Designing a minibinder for geranylgeranyl pyrophosphate synthase

How can two helices cover a broad, oily surface while also suiting the histidines and charged groups around it? That is the problem posed by this site on geranylgeranyl pyrophosphate synthase from Linum tenue. All structures and outcomes here are computed, not measured, and real binding may differ.

Target sequence: MLTKADRVNAALDQSIPLAHPIKIHEAMRYSLLAGGKRVRPVLCLAACEMVGGDESLALPMACATEMIHTMSLIHDDLPDLEYIHIHKTARLLEAAVVCGAILGGADDESVERARRYSRCVGLLFQVVDDILDAGKDLASDKATYPKLLGLEGARRFAAELVDRANGELAGFDPAKAAPLYHFANYIATRQN

Starting binder, 63 residues: QKFTKEQALKRVERISDALLDVLEDFIDDDGGGDDDDDFDEIFYYLKLYVYRLMYKEAMKLFQ

Co-folded model of the target and the binder:
């Protein structure tokens, strides 16, 4: 049985065949197919299924968001760009989830629930990143959630964001929404 | 209450345009490059494949 990530990997492989210029296509394939968790494309497929659609309807869009994500990783070595990439990464997550729901045939209300879920999770991602990095970036002038709320305040805000995200999923079939529940909990509890 | 096929494609097109704006921002930020031509070519071809997926392949699924 293939996972959603396996289906994304196969579709990405088919999307960029070896073609001229060969060296450039090899480099693109290496960067894109080097592996990864495939978070954004998997959520795109999962959102499509949550609203009752067939995931194959969302697969081209899932691949496109992963290509954009791969392009963002090429530039992430600069500190100022890392902050910008985190915010742009949250926008890519929202677009992936919302487009998955749309392509799955959701009505307006279900699309907005998916959007609010994705915004909660995108912010949760940022809050947890800030908590995990608190020792490294405390000397910088960057505003982070631990600097604004205290470390315990940031942890409470993360828990609130999980509750908000889960609340947006409550109107969907729990079995079909399970991957999105799992993702919110994974982000909230990750150690790295 | 559900979107018709045409309504769904129009809404995905609007989101696709927003993602292309994000893509253009990355290309503009890379413009400090007197780096090698291979780097610029990787971005060029990835942009073409993103465009194909977002406009051509998505359209096929709803025909």
């Amino acid at each position: 049985m293939l996972t959603k990530a396996d289906r994304v990997n196969a579709a990405l492989d088919q999307s960029i065949p070896l073609a001229h210029p060969i060296k450039i296509h090899e480099a693109m394939r290496y960067s894109l197919l080097a592996g990864g968790k495939r978070v954004r494309p998997v959520l795109c497929l999962a959102a499509c299924e949550m609203v009752g659609g067939d995931e194959s309807l969302a697969l081209p869009m899932a691949c496109a968001t992963e290509m954009i994500h791969t392009m963002s990783l090429i530039h992430d070595d600069l500190p100022d760009l890392e902050y910008i990439h985190i915010h742009k990464t949250a926008r890519l997550l929202e677009a992936a989830v919302v487009c998955g729901a749309i392509l799955g045939g959701a009505d307006d209300e279900s699309v907005e629930r998916a959007r609010r879920y994705s915004r909660c999770v995108g912010l949760l991602f940022q809050v947890v990143d800030d908590i995990l990095d608190a020792g490294k970036d405390l000397a910088s002038d960057k505003a982070t959630y631990p600097k604004l709320l205290g470390l315990e305040g940031a942890r409470r805000f993360a828990a609130e964001l999980v509750d908000r995200a889960n609340g947006e999923l409550a109107g969907f079939d729990p079995a079909k929404a399970a991957p999105l529940y799992h993702f919110a909990n994974y982000i909230a509890t990750r150690q790295n | 209450q559900k979107f018709t096929k045409e309504q769904a494609l129009k809404r995905v097109e609007r989101i696709s345009d927003a993602l292309l704006d994000v893509l253009e921002d990355f290309i503009d930020d890379d413009g400090g490059g007197d780096d090698d031509d291979d780097f610029d070519e990787i971005f060029y071809y990835l942009k073409l494949y993103v465009y194909r997926l977002m406009y051509k392949e998505a359209m096929k699924l709803f025909q």

Each candidate is made from the template, the best design so far, and compared with it.

1. Problem: Binder Q1 grazes target D107 and D108, F3 rests on I102, A106, D108 and V111, and I15, in the first helix, meets A95, V98 and C99. Is predicted binding tighter, looser or the same with Q1R+F3Y+I15M? Solution: Tighter, and this becomes the template. Flexible M15 lies against target C99, I102 and L103, while R1 and Y3 make little contact. Methionine may suit this hydrophobic patch, but no single edit can be credited.

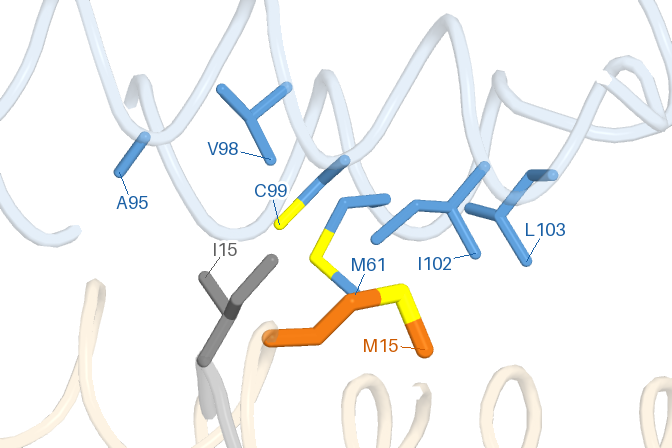
Binder edit I15M, old side chain gray and new orange, with target residues including C99, I102 and L103 in blue. These views use one predicted model apiece and draw its polar contacts as dashes; the text goes by what most predictions agree on, which may be fewer bonds.

2. Problem: Binder L53, in the second helix, touches target P60, C63, A64 and M67. What is the expected consequence of L53N? Solution: Enhanced binding, so the edit stays. N53 keeps only the P60 contact but adds a hydrogen bond to its backbone, which may repay the lost hydrophobic packing.

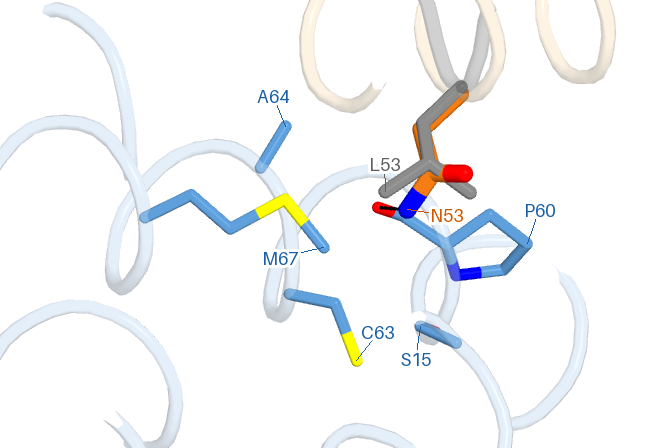
L53N near target P60, C63, A64 and M67.

3. Problem: Binder K56, in the second helix, has no lasting target contact. Does K56R leave predicted affinity intact? Solution: Yes, roughly, and the template stands. Arginine finds no steady partner either, so exchanging these positive side chains probably matters little.

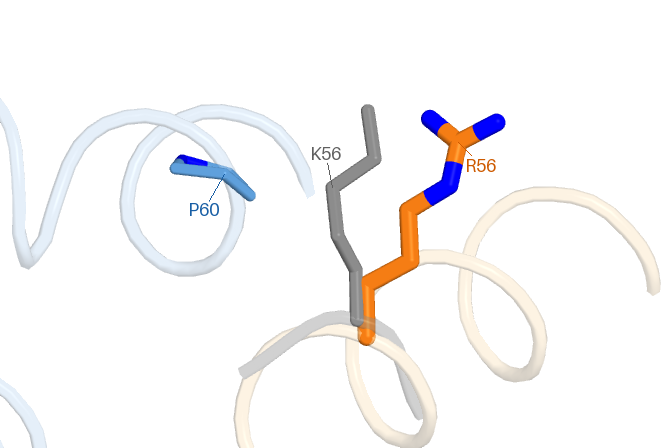
K56R near target P60.

4. Problem: Binder F26, late in the first helix, covers target M71, S72 and H75. Is modelled binding tighter, looser or the same with F26V? Solution: Far looser, and the candidate is dropped. Valine reaches M71 and S72 but not H75, suggesting that removing the ring leaves a gap in this template.

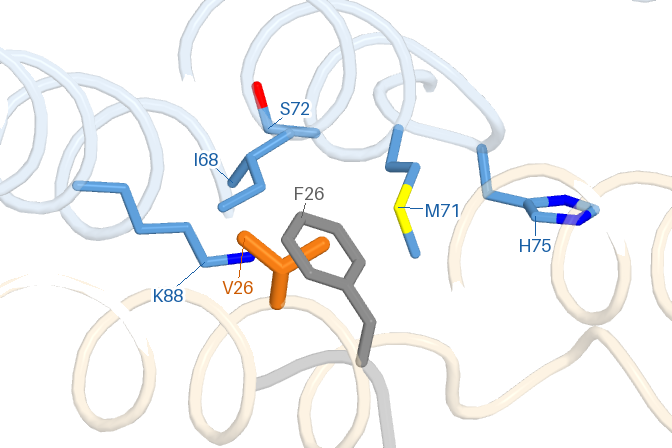
F26V beside target M71, S72 and H75.

5. Problem: Binder E57, in the second helix, touches target P60, M61 and L103 and hydrogen-bonds to the M61 backbone. What does E57R do to predicted binding? Solution: It greatly reduces it, so E57 stays. Arginine keeps L103 but turns to target L57 and the S56 backbone, and binder N53 loses its hydrogen bond. Leaving P60 and M61 may be the cost.

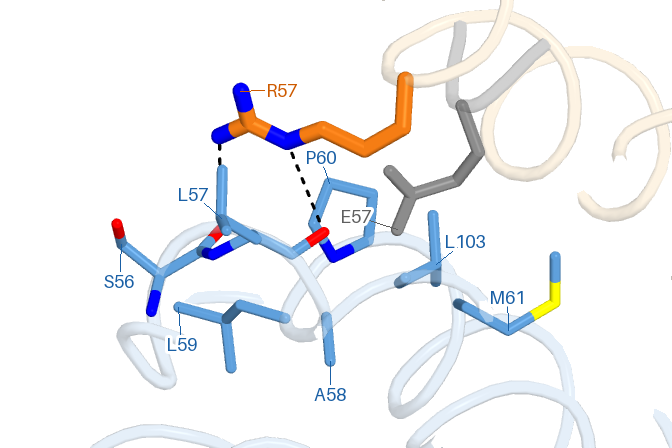
E57R among target S56, L57, P60, M61 and L103.

6. Problem: Binder F43, in the second helix, leans on target I74 and H75. Is computed affinity unchanged by F43L? Solution: No, it increases, giving a new template. Leucine retains both contacts and adds target M71, perhaps because a branched side chain fits here more easily than a flat ring.

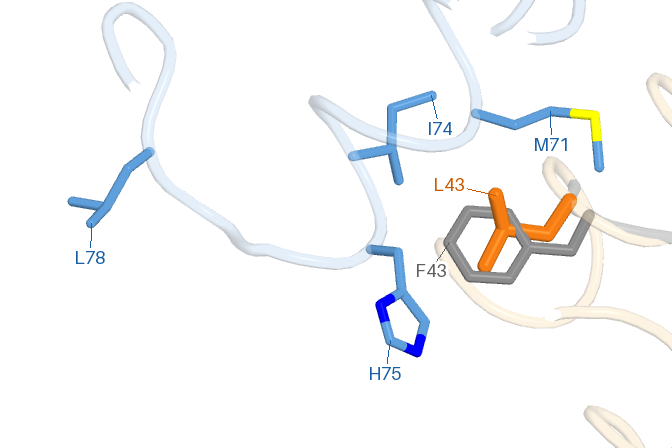
F43L beside target M71, I74 and H75.

7. Problem: Binder R11, in the first helix, rests on target I102 and hydrogen-bonds to the backbones of I102 and A106. Is R11A expected to tighten, loosen or preserve binding? Solution: Loosen it, so R11 stays. The binder shifts, alanine touches target C99 and I102, and neighbouring salt bridges to target D108 and E112 disappear. Arginine's hydrogen bonds probably help position this helix.

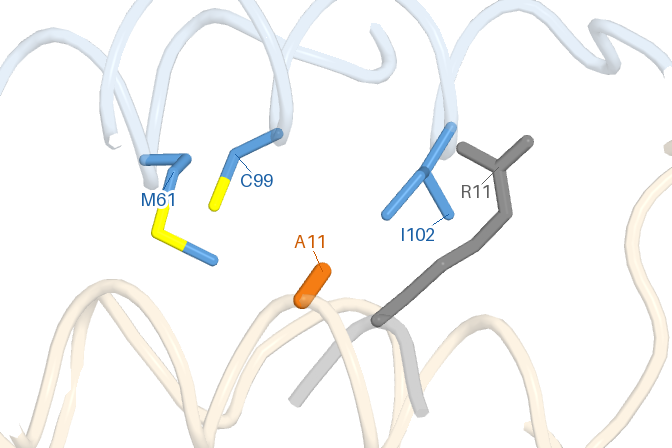
R11A near target C99 and I102, with the old binder laid onto the new pose.

8. Problem: Binder F26 and L43 both meet target M71 and H75, L46 touches M28, M67 and M71, and E57 sits against P60, M61 and L103. What is the predicted effect of F26V+L43F+L46F+E57V? Solution: Enhanced binding, and all four edits carry forward. F46 adds target I16 and T70, and the restored F43 covers M71, I74 and H75. V57 keeps glutamate's nonpolar neighbours without its hydrogen bond, while V26 again misses H75. Gains elsewhere may offset F26V, which was costly alone, but the contributions cannot be separated.

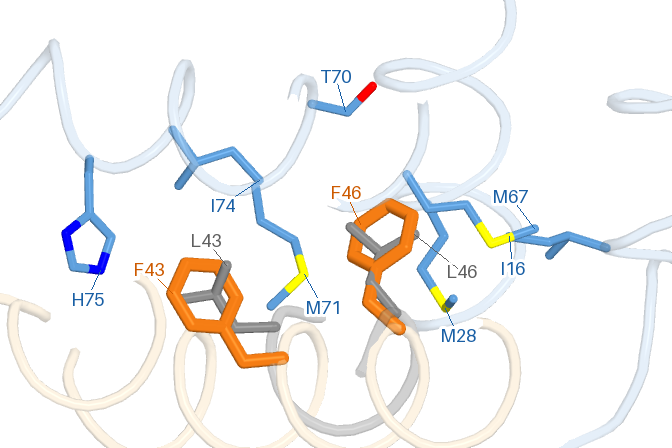
L46F+L43F among target I16, M28, M67, T70, M71, I74 and H75.

9. Problem: Binder I42, early in the second helix, touches target I24. Does predicted affinity survive I42V? Solution: Yes, it is about the same, and the template is retained. Valine still reaches I24, so isoleucine's extra carbon seems dispensable.

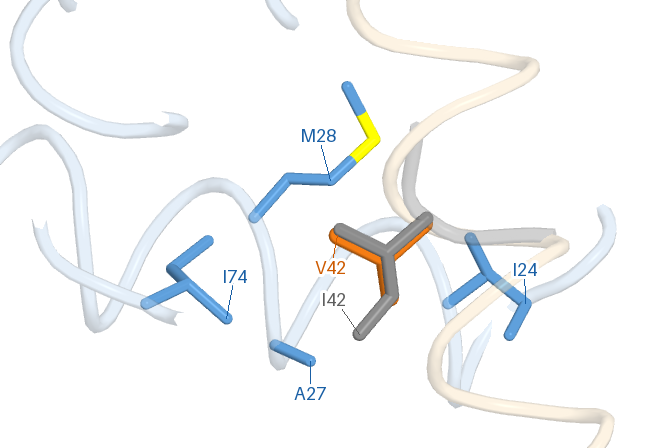
I42V near target I24, A27 and M28.

10. Problem: Binder D29, ending the first helix, forms a salt bridge with target K88. Is computed binding tighter, looser or the same with D29K? Solution: About the same, so D29 stays. Lysine only brushes K88, and binder R14 loses its bridge to target D108. Neither pairing appears essential, possibly because water screens the charges.

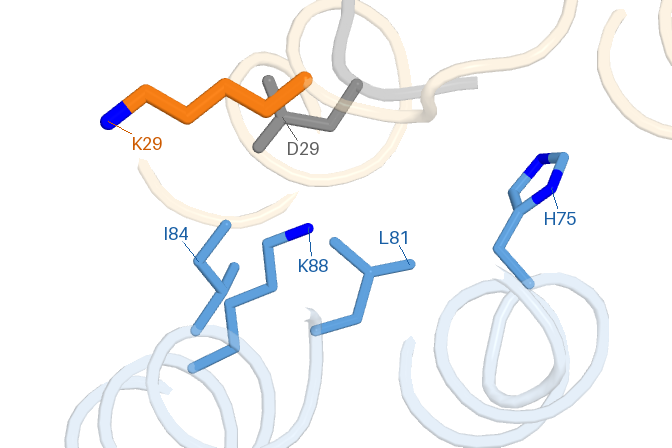
D29K near target I84 and K88.

11. Problem: The template still pairs binder D29 with target K88. What consequence is predicted for D29T? Solution: Essentially unaltered binding, and the edit is not adopted. Threonine hydrogen-bonds to K88. Negative, positive and neutral residues fare alike, suggesting that charge matters little here.

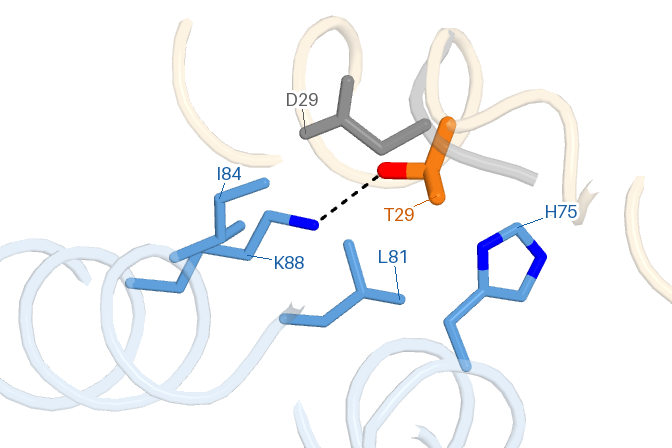
D29T near target I84 and K88.

12. Problem: In the binder's second helix, L48 and K60 lack steady target contacts, and M54 grazes target M61. Does L48I+M54I+K60I leave modelled affinity intact? Solution: No, it drops sharply, and the candidate is discarded. I48 finds no partner, I54 brushes target A64 and I60 meets target P60. These local contacts do not explain the drop. Binder R11 loses its hydrogen bonds to the target backbone, and isoleucine's branching may strain the helix, but no edit is isolated.

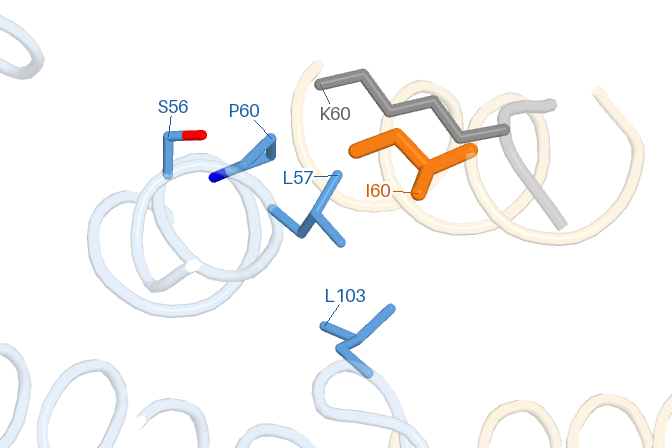
K60I near target L57, P60 and L103.

13. Problem: Binder D30, in the connecting loop, skims target H75. Is D30N predicted to bind more tightly, more loosely or similarly? Solution: Similarly, leaving the template unchanged. Asparagine settles against H75 while binder R14 loses its bridge to target D108, effects that may be minor or cancel.

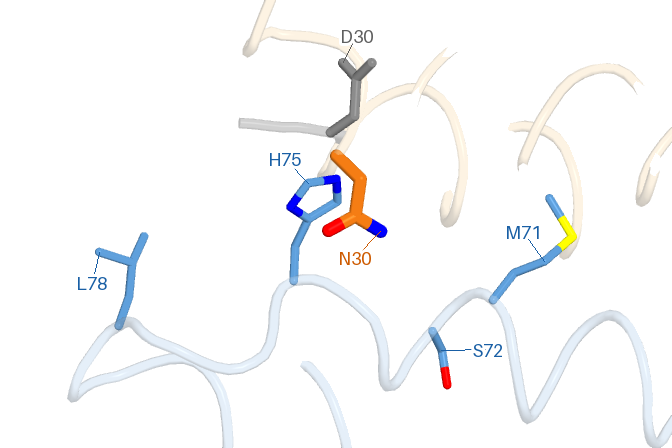
D30N near target H75 and L78.

14. Problem: Binder R14 and D25 form salt bridges with target D108 and R91. Binder Y45 covers target P21, I24, H25 and M28, and Y49 covers I16, P17, H25, M28 and M67. How does R14D+D25E+Y45H+Y49W affect expected binding? Solution: It reduces it, so none is kept. H45 preserves its contacts and E25 its bridge, though a backbone hydrogen bond with target K88 goes. W49 still hydrogen-bonds to H25 but loses M28. D14 merely grazes target I102 and may be repelled by D108, although any of the edits could contribute.

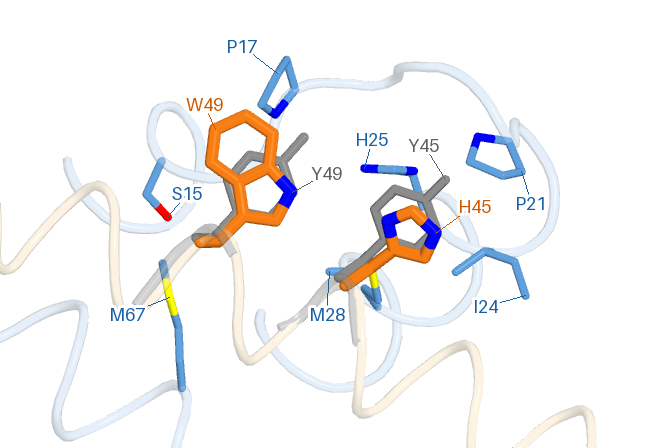
Y49W+Y45H among target P17, P21, I24, H25, M28 and M67.

15. Problem: Binder R11 still hydrogen-bonds to the target backbone at I102 and A106. Does R11H preserve predicted affinity? Solution: No, it falls steeply, and arginine stays. Histidine touches I102 but makes neither bond, and a new bond from binder Y3 to that residue does not rescue it. Like alanine, histidine probably lacks the necessary reach.

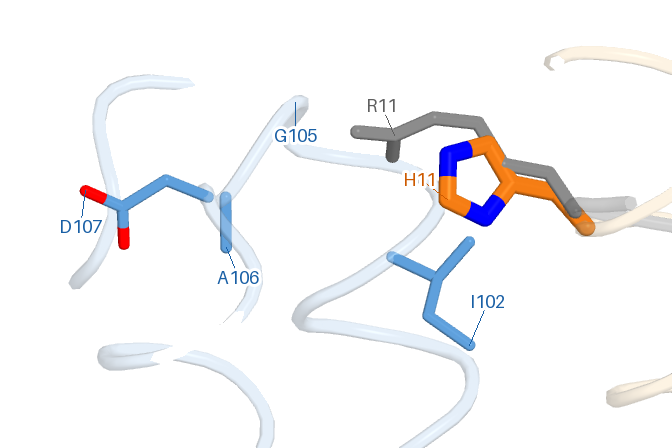
R11H near target I102, G105 and A106.

The best design is candidate 8, predicted to bind far better than the start, with a confidently modelled interface. It carries Q1R+F3Y+I15M+F26V+L46F+L53N+E57V.

Final sequence: RKYTKEQALKRVERMSDALLDVLEDVIDDDGGGDDDDDFDEIFYYFKLYVYRNMYKVAMKLFQ

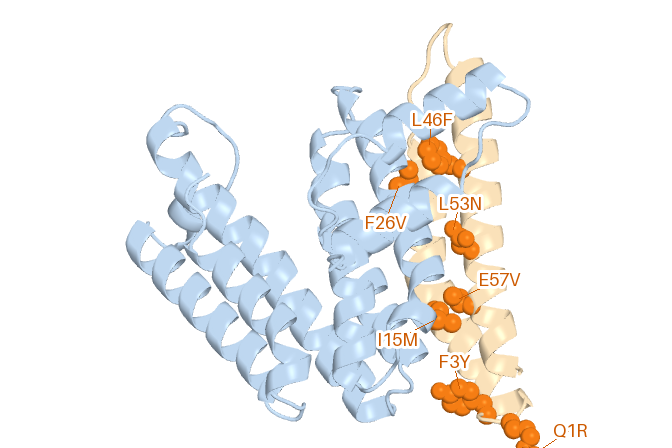
The final complex, target pale blue and binder pale orange, with side chains that differ from the start as orange spheres.

What does this target want from a binder? The predictions favor a broad hydrophobic face. Binder aromatics F43, Y45, F46 and Y49 cover the target surface around I16, M28, M67 and M71, while M15 and V57 meet target M61 and L103. Preferences can depend on context: leucine beats phenylalanine at binder position 43 in an earlier template, and valine at 26 succeeds only alongside other edits.

Among polar binder residues, the predictions favor arginine at 11, long enough to reach the target backbone, and asparagine over leucine at 53, although its hydrogen bond is absent from the final model. Positions 29, 30, 42 and 56 tolerate the replacements tried. The models argue against shortening R11, placing arginine at 57, shrinking F26 on its own, and the combinations L48I+M54I+K60I and R14D+D25E+Y45H+Y49W.